The target is the protein component of ribonuclease P from the Patescibacteria group.

Target sequence: MLPRVNRLNKQKDFEAVFSRGKLKQDSFLLVRGLPNTYEFSRFGFIVSTRVSKKAVARNRLRRQMSEIIRINLKRIKKGFDIVLAARAKLVGVSYKEMEDVLLGLLKNMNIYV

Starting minibinder: SNMTAKQLKRLIKAFLKFVAEVIEQSGGNAEEAKEKFEKIKKEVEEAEDDDREKYKKLFDMLQDLLDEAAEALDQ

The predicted pose of the binder on its target:
Amino acid sequence: MLPRVNRLNKQKDFEAVFSRGKLKQDSFLLVRGLPNTYEFSRFGFIVSTRVSKKAVARNRLRRQMSEIIRINLKRIKKGFDIVLAARAKLVGVSYKEMEDVLLGLLKNMNIYV
Amino acid sequence: SNMTAKQLKRLIKAFLKFVAEVIEQSGGNAEEAKEKFEKIKKEVEEAEDDDREKYKKLFDMLQDLLDEAAEALDQ
């Protein structure tokens, strides 16, 4: 789904974002962003059991967030490592609403145009 | 994931900073979350270095605590 170069998948990279990333949040999402040294941005997704007890539902949320990012990738600034953590209120919102919330938060972080 | 216990412990220590920041922003509204945070932090410090299953459980608990602490921000 999301191109491999745009996936945050190494433990060390998650450590860096968790430790040094700039936090932004609203009722739906927690997002941490950290400048990287690449010509592309990388994304990681967290959905806890507190958000949903069902593994299938958590995986669907991760895929939906990843798809929104993939579709809008040209409008997202390059050079950032970003972790998106879903909050419980995100469950049950429409795809369009999730898109609006996610992209709006990235815009507030000055990485979406 | 294929993380070793050592890698997972490092990830947990970094994630503790993330959770601590959210609790700090919540102020007094996050008292219960703060108590849980300190207990989990102590369990991470006391866990044996090779106890991968314990670290997996603690990381899951911290992810839940992140959401709980964030909920306090909505108040």

All structures and binding outcomes here are computed predictions, not measurements from an assay.

How does a binder carrying R10I and F15Q fare against the starting design, our first baseline?

Result: It is predicted to fare far worse, with no reliable bound structure. In the binder's first helix, R10 forms a salt bridge with target E15, and F15 rests against target F18. Isoleucine removes the charge and glutamine makes a hydrophobic contact polar, so either substitution could be responsible.

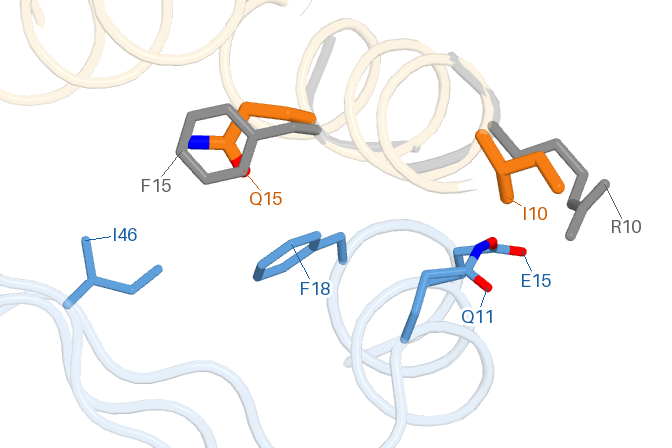
R10I and F15Q, overlaid on the earlier pose near target Q11, E15, F18 and I46, with old side chains gray, new ones orange and target residues blue. Each close-up shows one of several predicted models, with close polar atoms joined by dashes; the text follows the consensus of the predictions, so the two can differ.

Is E68S positive, negative or null for affinity?

Result: Negative, most likely. E68, in the binder's third helix, lies against target R50. Serine hardly reaches that arginine, and binder D64 loses its hydrogen bond to the R50 backbone. A long, acidic side chain seems the better partner here.

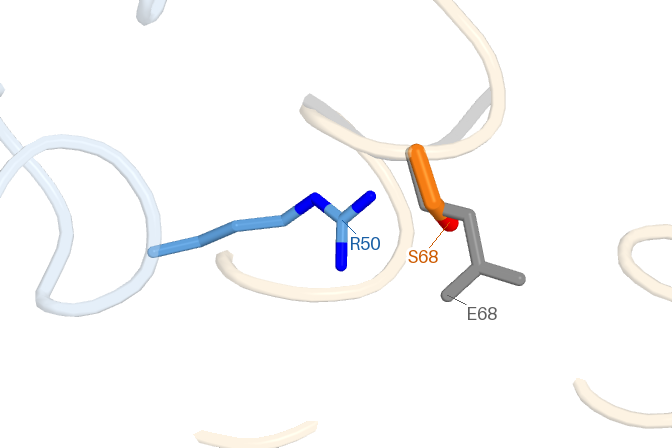
E68S beside target R50.

What effect does F59Y have on binding?

Result: Favourable: predicted binding improves. F59, in the third helix, has no consistent contact with the target. Tyrosine keeps the ring, adds a hydroxyl and only grazes target F18, which hardly explains the gain. F59Y joins the baseline.

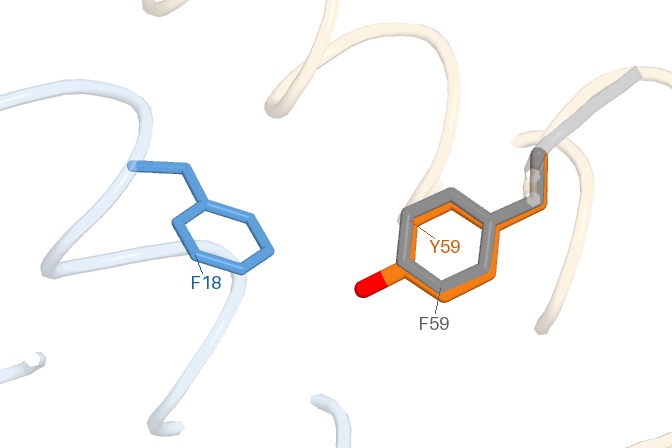
F59Y beside target F18.

Where does a variant with L11I and Q63N rank against the baseline?

Result: Far below it in predicted binding, and the model cannot place it with confidence. Binder L11 nestles among target Q11, F14, E15 and F18, while binder Q63 touches target I46. Isoleucine branches closer to the backbone and asparagine is shorter than glutamine, so either may spoil the fit.

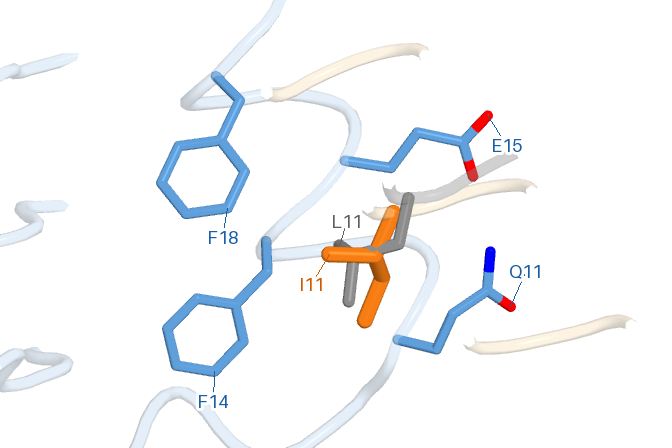
L11I among target Q11, F14, E15 and F18.

Is D74M likely to gain or lose affinity?

Result: It is expected to lose a great deal, and no dependable complex emerges. D74, at the end of the binder's third helix, forms a salt bridge with target R87. Uncharged methionine cannot replace that pairing, which may anchor this end of the helix.

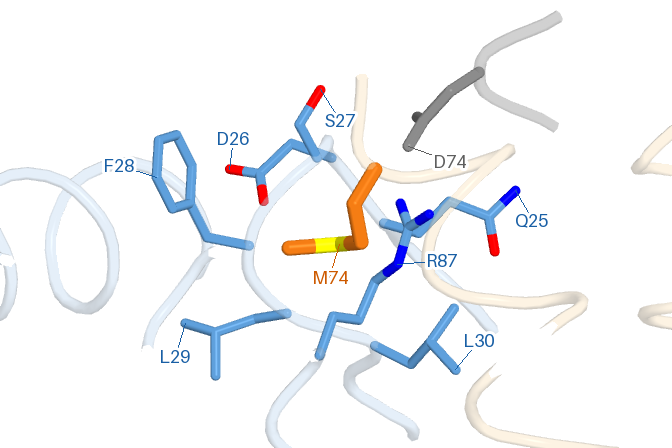
D74M, overlaid on the earlier pose near target Q25, S27, L30 and R87.

How does the E21V variant fare?

Result: Far worse, by prediction. In the first helix, E21 both touches target L23 and pairs with target R32. Valine keeps only the L23 contact. Binder L11 and Q63 also lose their contacts with target F14 and I46, and D64 its hydrogen bond to the target T49 backbone. New bonds from binder D67 to target S48 and binder E68 to target R50 do not compensate, suggesting that the charge at 21 matters.

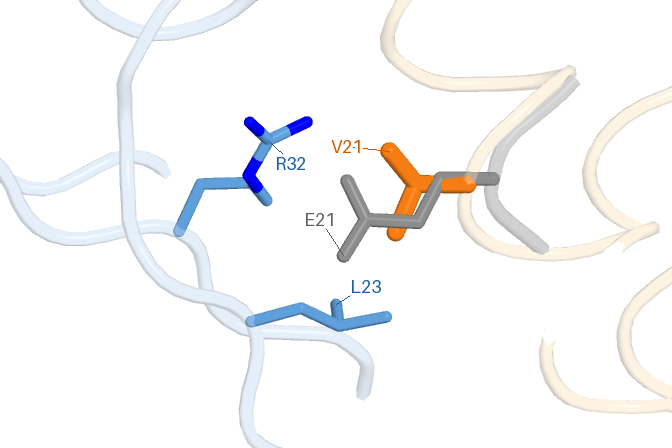
E21V beside target L23 and R32.

Taken together, are M3F and A14N positive, negative or null?

Result: Strongly negative for predicted affinity. At binder position 3, in the opening loop, phenylalanine touches target Q11 as methionine does. In the first helix, A14 sits against target E15 and F18; asparagine gives up F18 and hydrogen-bonds to target S19. Binder Q7 loses its backbone hydrogen bond to target Q11, and L11 slips off target E15. The larger, polar residue at 14 may displace the helix, though M3F could contribute.

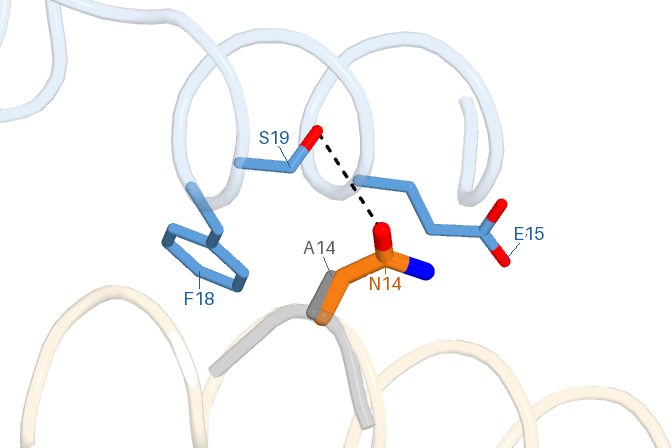
A14N beside target E15, F18 and S19.

How would you characterise the effect of L11A with E68M?

Result: Very unfavourable: predicted binding suffers badly, and the binder has no trustworthy placement. Alanine removes most of the side chain that fills the patch around target F14 and F18, while methionine removes a negative charge beside target R50. Their shares of the loss cannot be separated.

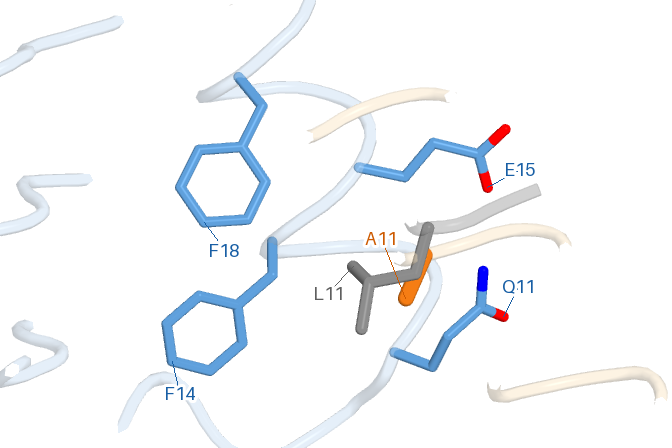
L11A among target Q11, F14, E15 and F18.

How should E71Y be ranked against the baseline?

Result: Below it, according to the model. E71, in the third helix, forms a salt bridge with target R50. Tyrosine merely brushes target R50 and R87. Aromatic rings can stack on arginine, but this one apparently finds nothing to match the ion pair.

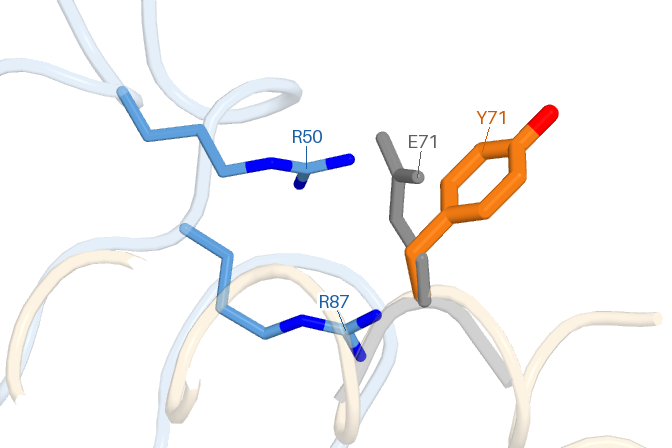
E71Y near target R50 and R87.

Should L11Y gain or lose affinity?

Result: A large loss is predicted. Tyrosine still touches target Q11, F14 and F18, but not E15. Although binder F18 gains a contact with target L30, binder Q63 leaves target I46 and D64 loses its hydrogen bonds to the backbone of target T49 and R50. The bulkier ring probably shifts the whole binder. This single substitution, consistent with the paired ones using isoleucine and alanine, suggests a site that suits leucine's particular shape.

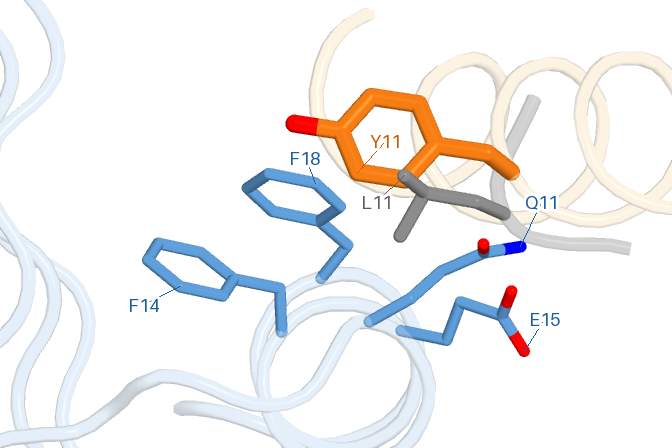
L11Y among target Q11, F14, E15 and F18.

How does D74A compare with the baseline?

Result: It fares far worse in the prediction. The salt bridge to target R87 disappears, alanine scarcely touches target S27 and R87, and binder D64 loses its bond to the target T49 backbone. Since small alanine and long methionine both do badly, the missing charge is a likelier cause than size.

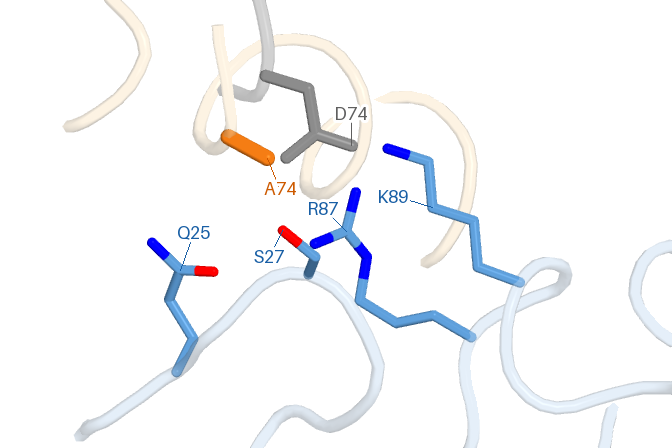
D74A near target Q25, S27, R87 and K89.

Would you rate F15Y with Q63R as positive, negative or null?

Result: Most likely negative, and by a wide margin. In the baseline, binder F15 touches target F18 and I46, and Q63 also touches I46. Tyrosine keeps only F18, while arginine leaves I46 and brings its positive charge close to target R62. Binder L11 loses target F14, and D64 its bond to the target T49 backbone. Repulsion is a plausible cause, but the added hydroxyl may share the blame.

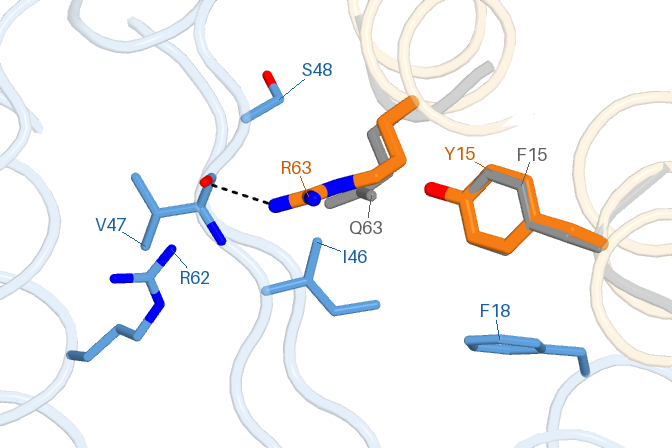
F15Y and Q63R near target F18, I46 and R62.

What do F18M and A20L do to binding?

Result: They are unfavourable: modelled binding weakens. Both lie in the binder's first helix. Methionine at 18 touches target F18 and R32 just as phenylalanine does, and position 20 has no stable target contact before or after. Binder L11 loses target Q11, and D64 its bond to the target T49 backbone. A flat ring may fit better than a flexible chain, but the contacts do not single out either substitution.

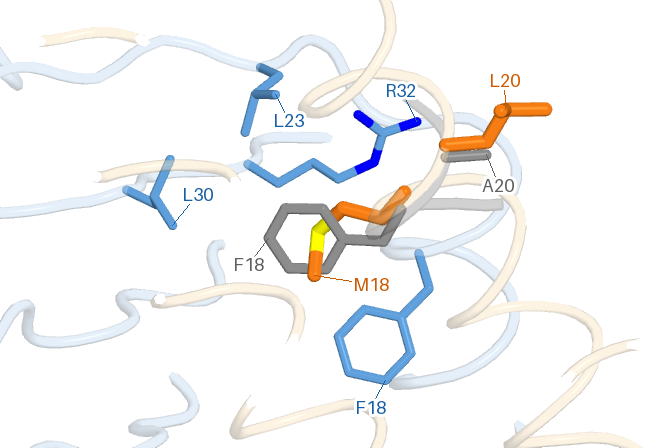
F18M and A20L, with target F18, L23, L30 and R32.

Where does D67W rank?

Result: Above the baseline in predicted binding. D67, in the third helix, forms a salt bridge with target R50 and a hydrogen bond to the target A88 backbone. Tryptophan trades these for broad packing across target S48, R50, V51, A86, R87, A88 and V91. Binder E68 takes up a salt bridge with R50 as E71 loses its own. Binder F18 and L73 gain contacts with target L30 and R87, while Q7 and D64 each lose a hydrogen bond. Covering this partly hydrophobic surface seems worth more than the aspartate's bonds, perhaps because a neighbouring acid can serve R50. D67W is carried forward.

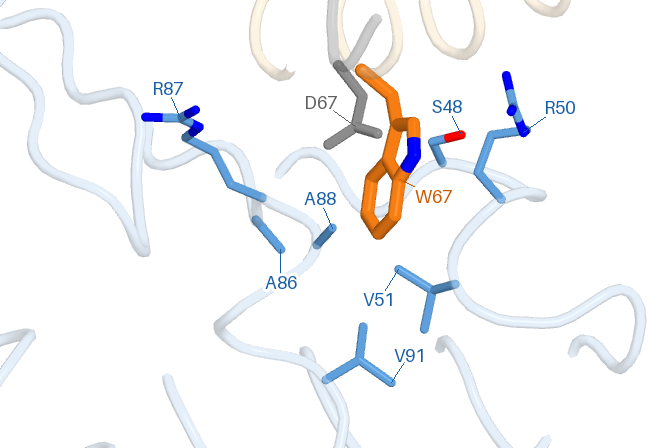
D67W among target S48, R50, V51, A86, R87, A88 and V91.

Is Q25K likely to gain or lose affinity?

Result: Likely neither; predicted affinity holds about level. Binder Q25, in the first helix, only skims target L23. Lysine settles against that leucine, but binder L11 loses target Q11. The position appears tolerant of this exchange, and the baseline keeps glutamine.

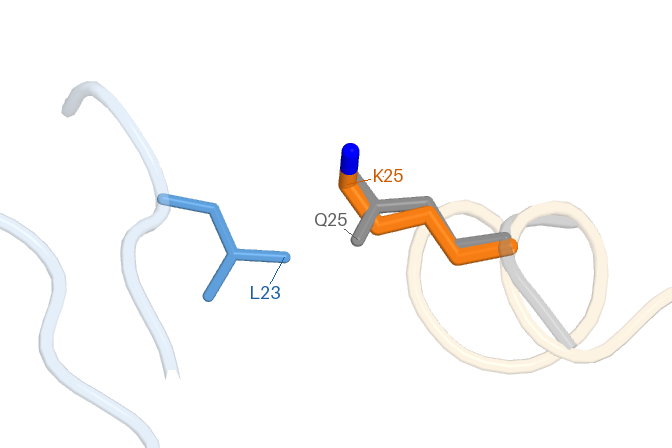
Q25K beside target L23.

How does the A70W variant fare?

Result: It is predicted to fare far worse, with no convincing bound arrangement. A70, in the third helix, tucks against target L30 and R87 and makes a backbone hydrogen bond with R87. So close an approach probably leaves no room for tryptophan, even though that side chain suits position 67, one helical turn away.

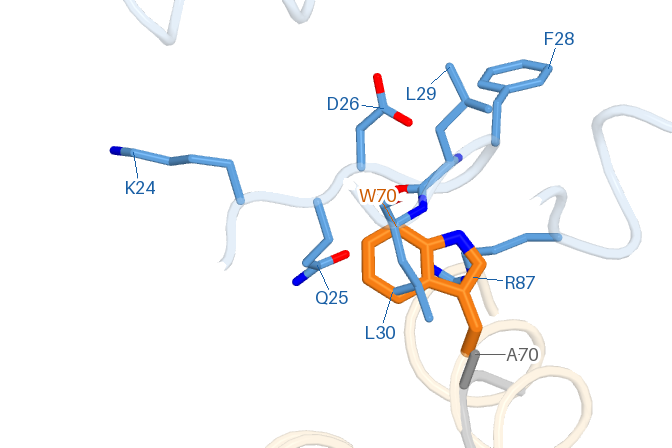
A70W, overlaid on the earlier pose near target Q25, L30 and R87.

Is the pairing of F15L and W67I positive, negative or null?

Result: Positive, most likely. Leucine at 15 keeps target F18 but lets go of I46. Isoleucine at 67 touches just target R50 and V51, and binder L73 leaves target R87. Meanwhile the first helix gains contacts: binder F18 with target L23, binder V22 with target L30, and a hydrogen bond from binder Q25 to target Q25. Smaller hydrophobic side chains may let the helices seat better, though neither substitution can be credited alone. Both are kept.

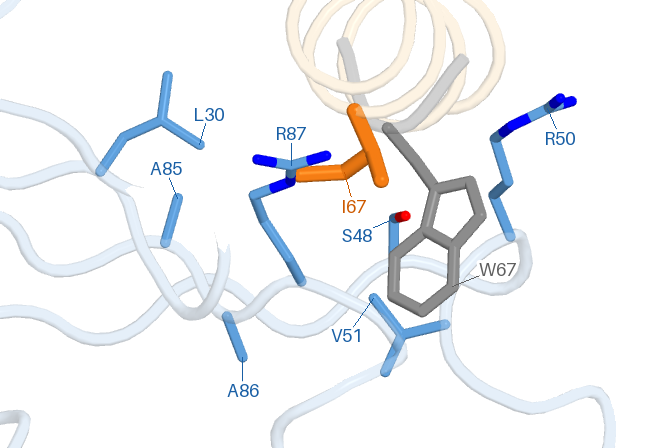
W67I near target S48, R50, V51, A86 and R87.

That variant is the best overall. It differs from the start by F15L, F59Y and D67I, and it is predicted to bind far better, through a confidently modelled interface.

Final sequence: SNMTAKQLKRLIKALLKFVAEVIEQSGGNAEEAKEKFEKIKKEVEEAEDDDREKYKKLYDMLQDLLIEAAEALDQ

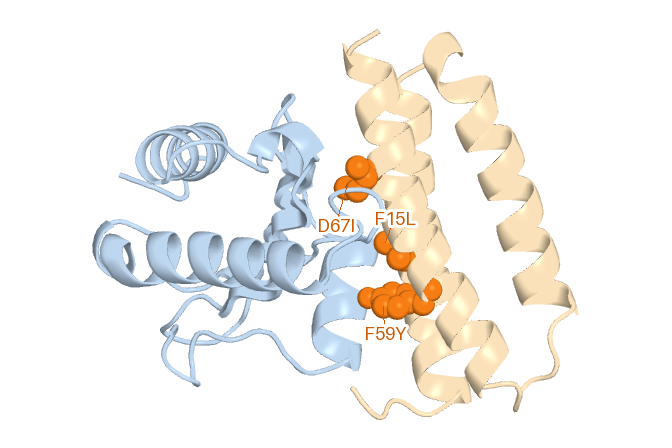
The final complex, with the target pale blue, the binder pale orange and the side chains that differ from the start as orange spheres.

For this target, the predictions favour a closely fitted hydrophobic face bordered by acids. On the binder's first helix, that means leucine at 11 against target F14 and F18. Less certainly, since they change only in pairs, it also means alanine at 14, a nonpolar residue at 15 and phenylalanine at 18. On the third helix, they favour tryptophan or isoleucine at 67 beside target R50 and V51, a small residue at 70, and tyrosine at 59 for reasons that remain unclear.

The favoured acids are binder E21 facing target R32, E68 and E71 facing R50, and D74 facing R87. Binder D64 hydrogen-bonds to the target's S48–R50 loop, and binder R10 pairs with target E15, though neither is tested alone. The predictions argue against neutralising the acids at 21, 68, 71 and 74, adding bulk at 11 or 70, and, more tentatively, placing a positive charge at 63 near target R62.